# A nanobody against the major cold shock protein

The nanobody covers a face of the major cold shock protein where β-strands display aromatic side chains, bordered by charged loops and a short helix. All structures and binding outcomes here are computed predictions, with no experiment behind them.

Target sequence: MAVGTVKWFNAEKGYGFIAPEDNSADVFVHFSAIQGNGFKELQENDRVEFETQDGPKGLQAANVTKL

Starting binder: QVQLQESGGGLVQAGGSLRLSCTTSGFTSGFYIMSWFRQAPGEEREFVGEILNTVDYPRYADSVKGRFTISRDNAKNTFYLQMNSLKTEDTAVYYCARQQIDPDSKADYEEGDPWGQGTQVTVSS

Modelled complex:
Amino acid sequence: MAVGTVKWFNAEKGYGFIAPEDNSADVFVHFSAIQGNGFKELQENDRVEFETQDGPKGLQAANVTKL
Amino acid sequence: QVQLQESGGGLVQAGGSLRLSCTTSGFTSGFYIMSWFRQAPGEEREFVGEILNTVDYPRYADSVKGRFTISRDNAKNTFYLQMNSLKTEDTAVYYCARQQIDPDSKADYEEGDPWGQGTQVTVSS
Repeated sequence: MAVGTVKWFNAEKGYGFIAPEDNSADVFVHFSAIQGNGFKELQENDRVEFETQDGPKGLQAANVTKL
Repeated sequence: QVQLQESGGGLVQAGGSLRLSCTTSGFTSGFYIMSWFRQAPGEEREFVGEILNTVDYPRYADSVKGRFTISRDNAKNTFYLQMNSLKTEDTAVYYCARQQIDPDSKADYEEGDPWGQGTQVTVSS
């Protein structure tokens, strides 16, 4: 599990990027990766816990939880 | 360098169906949106729908919701527009587009790769 800050999130399109606290590369996040009921939206500067997946297209977040 | 090729257009009666294809050539990496747009003569280009390259959650313009379906086949570098219950108002040249998603340049929505030549869809009454 990693921790980061939401760099930006486009609520209309349902995606954005997380900036990890360890200053590693930005991680793509889609609303479908957000855990929990009724909270499928992130805002800039939200602090999140997440898993990083190495996909063929780049780093993508999974199991995202707003802290 | 990415090139886009639309195909599958034609003449169809109202209420009918067509499936359009968009094939990308060249190397593509990162995160991007594949979109369909359409343009009738004398009209502005209109958004039809889009899909991300990594997540199966397509989005549609209100005018086509429930009638059009976007899907993709990443193994073939192809995405599709299934058009059902076609209306004469759907007559247009259909274009596919690709737009890169950049973590650093979110502020403005910029045009992505060059447009293809498009594929004509004509819906007769």

Numbering is sequential along each chain and follows no antibody scheme. The covered face includes target W8, Y15, F17, F28 and H30, with target K7, K13, D26 and K57 around them. Each design mutates the best binder so far, the incumbent, and is compared with it.

## 1. R59K

From what the model says, R59K likely has no real effect on binding. In CDR2, the arginine lies against target K13, bringing like charges together, whereas the lysine hydrogen-bonds to the backbone of target E12 and K13. The positive charge remains, which may limit any benefit. The starting binder stays the incumbent.

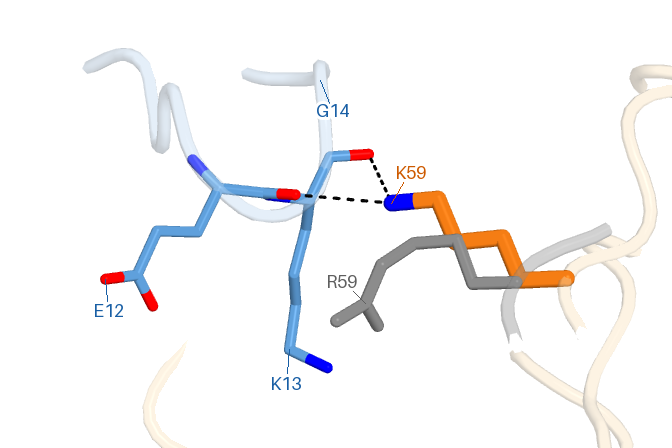
R59K beside target E12, K13 and G14, with the old side chain gray, the new one orange and target residues blue. The close-ups each come from a single predicted structure, whose polar contacts are dashed; the text counts only contacts that most of the models share.

## 2. D102Y

With D102Y, the predicted interaction is reinforced. Aspartate and tyrosine at this CDR3 position both merely graze target W8 and F17, while binder I101 loses target F17 and binder K106 loses target W8. The contacts do not explain the gain. D102Y is carried forward.

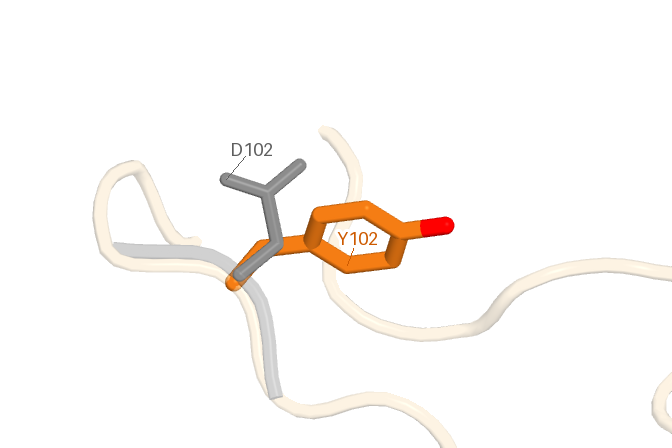
D102Y, with no target residue near enough to be drawn.

## 3. N53H/I101L

With N53H/I101L, modelled target engagement is reduced relative to the incumbent. In CDR2, histidine rests against target K57, which asparagine only brushed. In CDR3, leucine keeps target Y15 but trades target W8 for F17. Isoleucine's shape may suit these rings better, though either mutation could be responsible.

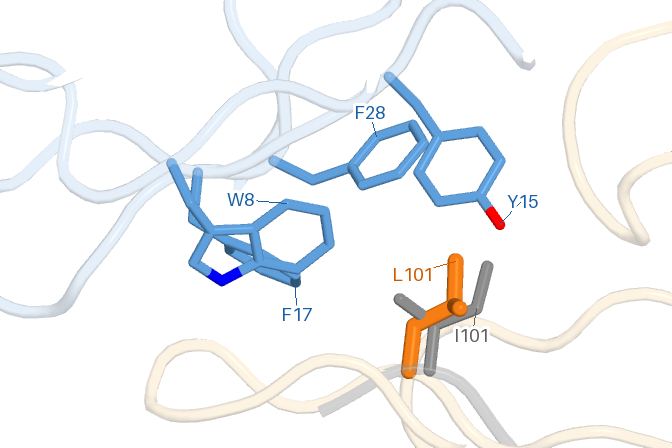
I101L among target W8, Y15, F17 and F28.

## 4. Y102L/D104Q

According to the structural model, Y102L/D104Q leaves binding essentially unaffected. Binder position 102 stays marginal to the interface, and glutamine gives up the aspartate's salt bridge to target K7. Unless the mutations offset each other, neither the ring nor the bridge seems essential. The incumbent stands.

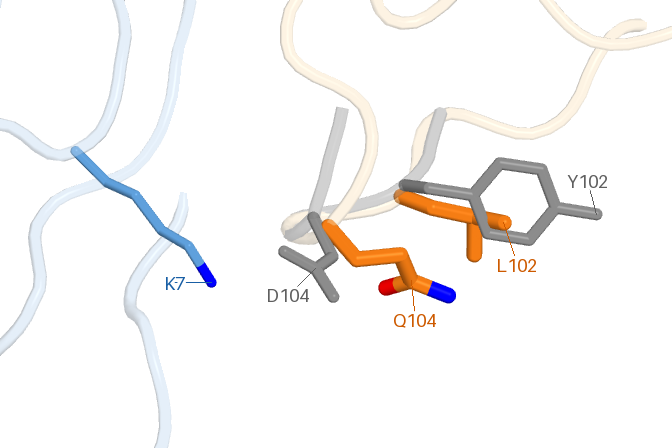
Y102L/D104Q near target K7.

## 5. K106P

K106P is predicted to leave binding about as it is. The CDR3 lysine has no stable target contact, whereas proline lies against target W8. Proline rings often sit well on tryptophan, but this contact alone does not displace the incumbent.

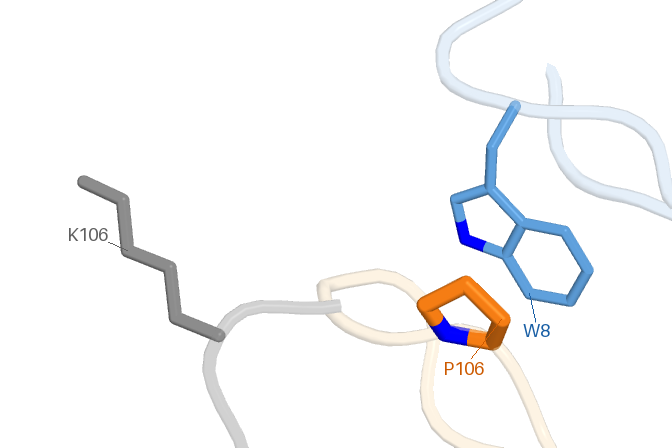
K106P beside target W8, with the old binder laid onto the new pose.

## 6. L52I/K106P

Computationally, the binder carrying L52I/K106P binds more favorably than the incumbent. In CDR2, isoleucine keeps leucine's contacts with target Y15 and F28, and the proline again meets target W8. Binder F31 gains target Q60, and binder I101 shifts from target W8 to F17. Since K106P alone is neutral, L52I appears to make the difference, perhaps through better-fitting branching and possibly in concert with the proline. Both are carried forward.

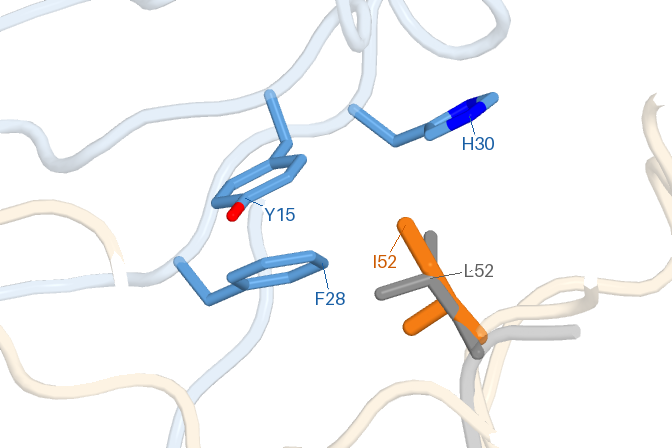
L52I with target Y15, F28 and H30.

## 7. F31E

From what the model says, F31E likely diminishes binding greatly. This CDR1 phenylalanine spans target F28, K57, G58 and Q60; glutamate keeps only F28. The backbone hydrogen bond between binder T28 and target K57 also disappears. Despite the nearby lysine, the site seems to prefer a broad nonpolar ring to a negative charge.

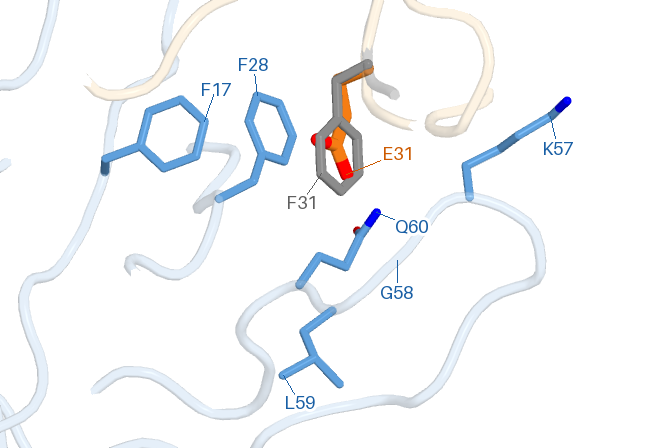
F31E with target F28, K57, G58 and Q60.

## 8. P103K/S105I/G112Y

With P103K/S105I/G112Y, the modelled interaction is reinforced. Lysine retains proline's backbone hydrogen bond to target W8 and its packing against target F17 and D26, although it approaches the like-charged target K7. Binder position 105 still only skims target W8, and 112 has no stable contact.

The new contacts come from binder A107, which settles against target W8 and N10 and hydrogen-bonds to N10 through its backbone. CDR3 may therefore be better seated, though no single mutation can be credited. All three are carried forward.

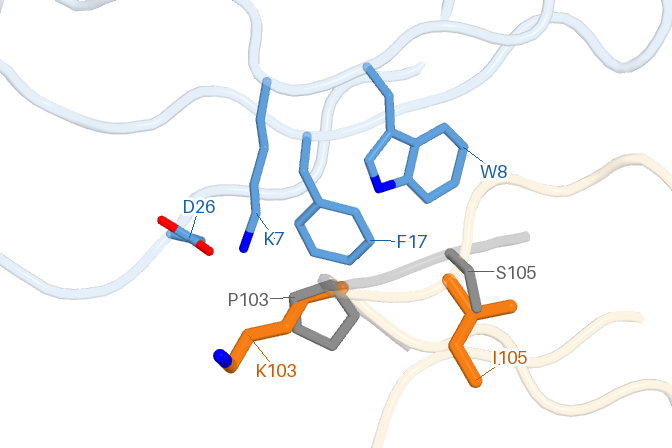
P103K/S105I near target K7, W8, F17 and D26.

## 9. I101F/K103S

With I101F/K103S, predicted engagement falls far below the incumbent's. Phenylalanine touches target Y15, F17 and F28, as isoleucine does. Serine preserves lysine's main contacts, removes the like-charge pairing and adds a hydrogen bond to target D26. These contacts do not explain the loss, though the larger ring may fit poorly.

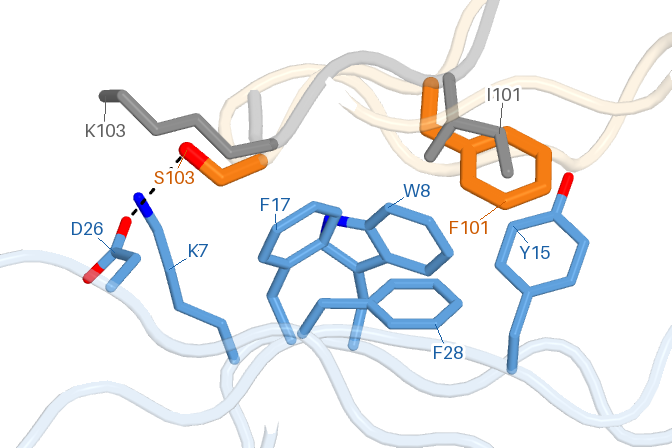
I101F/K103S with target W8, Y15, F17, D26 and F28.

## 10. I52V/R59G/P106S

According to the structural model, I52V/R59G/P106S decreases binding. Valine keeps target F28 but no longer reaches target Y15, serine loses proline's contact with target W8, and glycine removes an arginine that only grazed target E12 and K13. Reduced packing on the aromatic rings is a plausible cause.

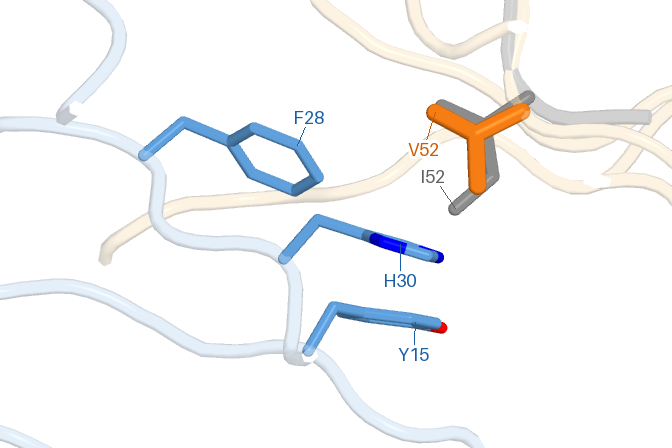
I52V with target Y15, F28 and H30.

## 11. F31I/P106Y/A107M

F31I/P106Y/A107M is predicted to weaken binding severely. Like glutamate earlier, isoleucine at binder position 31 holds only target F28, suggesting that hydrophobicity alone is insufficient. Tyrosine reaches target W8 and N10, but methionine forfeits alanine's packing against target W8, N10 and Y15 and its backbone hydrogen bond. Losses in both loops may contribute.

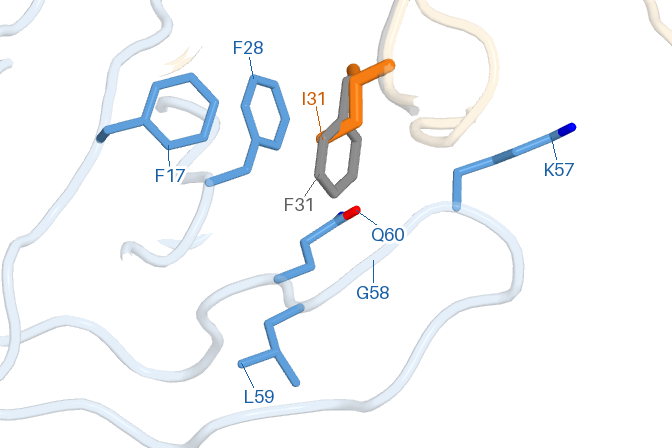
F31I with target F28, K57, G58 and Q60.

## 12. T28Y/Y57L/K103W

Computationally, the binder carrying T28Y/Y57L/K103W binds far less favorably than the incumbent. Binder position 28 keeps its backbone bond to target K57, and leucine in CDR2 still meets the target's H30 and F31. Tryptophan adds packing against target K7, while binder D104 loses its salt bridge to that lysine. The bridge seems dispensable in design 4, so tryptophan's bulk or the missing ring at binder position 57 may matter more.

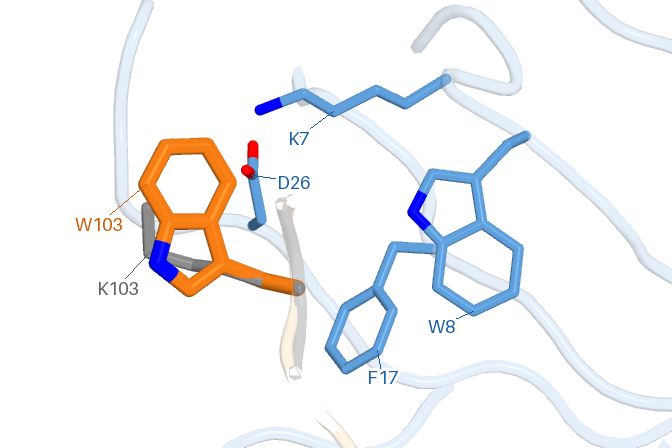
K103W near target K7, W8, F17 and D26.

## 13. Y57F/K103S

With Y57F/K103S, modelled engagement is comparable to that of the incumbent, which stays. Phenylalanine maintains contact with the target's H30 and F31, so the tyrosine hydroxyl appears unnecessary. Serine hydrogen-bonds to target D26, while the binder's D104 salt bridge and A107 hydrogen bond are lost. Tolerance of K103S here points to I101F as the likelier problem in design 9.

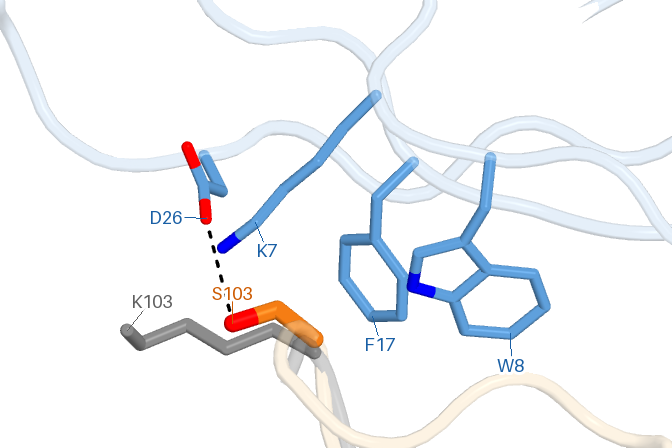
K103S near target K7, W8, F17 and D26.

## 14. I52Y

According to the structural model, I52Y sharply decreases binding. Tyrosine keeps target Y15 and F28, adds target H30 and hydrogen-bonds to the backbone of target K13. However, binder I33 loses target Y15 and binder A107 loses target W8. The large ring probably gains its contacts by disturbing the surrounding fit.

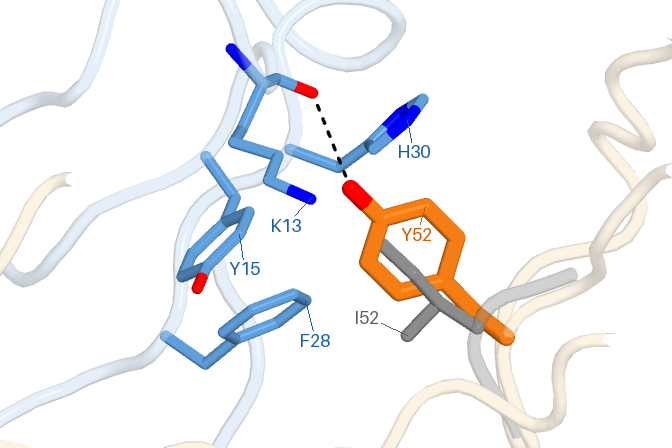
I52Y with target K13, Y15, F28 and H30.

## 15. S29W/I101F

S29W/I101F is expected to weaken binding greatly. In the incumbent, the CDR1 serine brushes target K57 and the isoleucine sits against target Y15, F17 and F28. The mutant cannot be placed reliably, so its contacts are unknown. I101F again accompanies a large loss, although it is never tested alone.

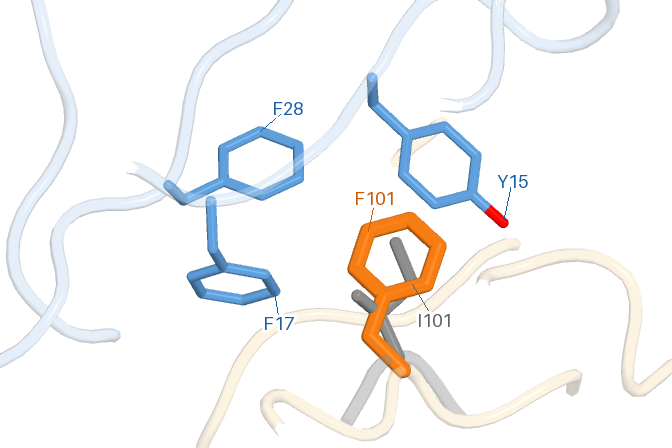
I101F with target Y15, F17 and F28.

## 16. F31G

Computationally, the binder carrying F31G binds much less favorably than the incumbent. Without a side chain, this position loses target F28, K57, G58 and Q60. Binder T54 also loses a hydrogen bond to target Q60, and binder I101 parts from target F28, suggesting that the ring supports the other loops too.

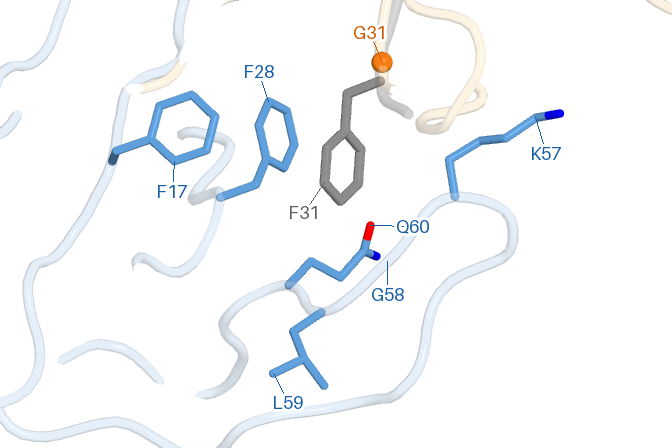
F31G with target F28, K57, G58 and Q60.

## 17. G30Q/N53K/T54S

From what the model says, G30Q/N53K/T54S likely diminishes binding by a wide margin. Glutamine now lies against target K57 and G58, while binder F31 loses target K57. The new lysine finds no stable partner, serine lacks threonine's hydrogen bonds to target Q60, and binder R72 comes near the like-charged target K57. This edge of the interface appears disrupted, but the mutations' shares cannot be separated.

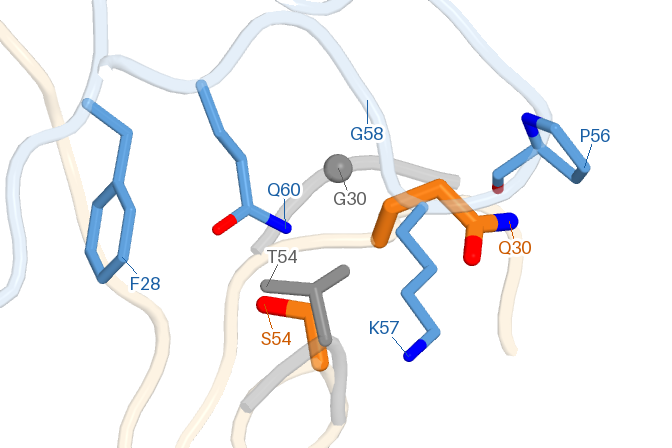
G30Q/T54S near target K57, G58 and Q60.

## What this target wants from a binder

The best binder is design 8, which carries L52I/D102Y/P103K/S105I/K106P/G112Y. It is predicted to bind far better than the start, with moderate confidence in the modelled interface.

Final binder: QVQLQESGGGLVQAGGSLRLSCTTSGFTSGFYIMSWFRQAPGEEREFVGEIINTVDYPRYADSVKGRFTISRDNAKNTFYLQMNSLKTEDTAVYYCARQQIYKDIPADYEEYDPWGQGTQVTVSS

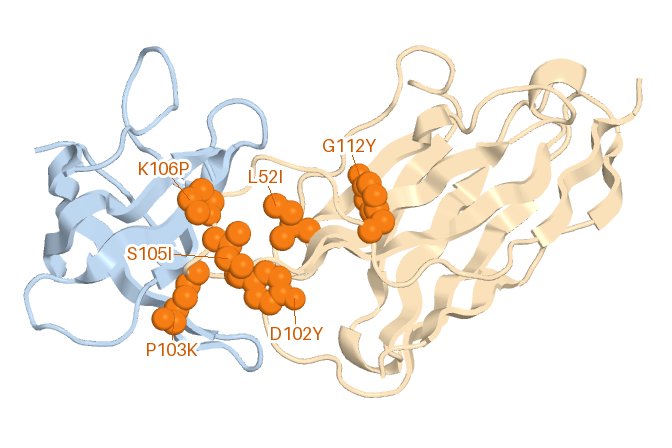
The final complex, with the target pale blue, the binder pale orange and side chains that differ from the start as orange spheres.

The predictions favor closely fitted nonpolar side chains over the target's aromatic face. On the binder, that means phenylalanine at 31, isoleucine at 52 and probably 101, and perhaps an aromatic ring at 57. They also favor designs with compact P106 and A107 against target W8, and with binder T54 hydrogen-bonded to target Q60. Binder positions 59, 102, 103 and 104 accept some variation.

They disfavor replacing the binder's F31 or putting a large ring at 52 and, probably, at 101. Extra contacts at one position are worth little in these models when neighboring residues lose their packing.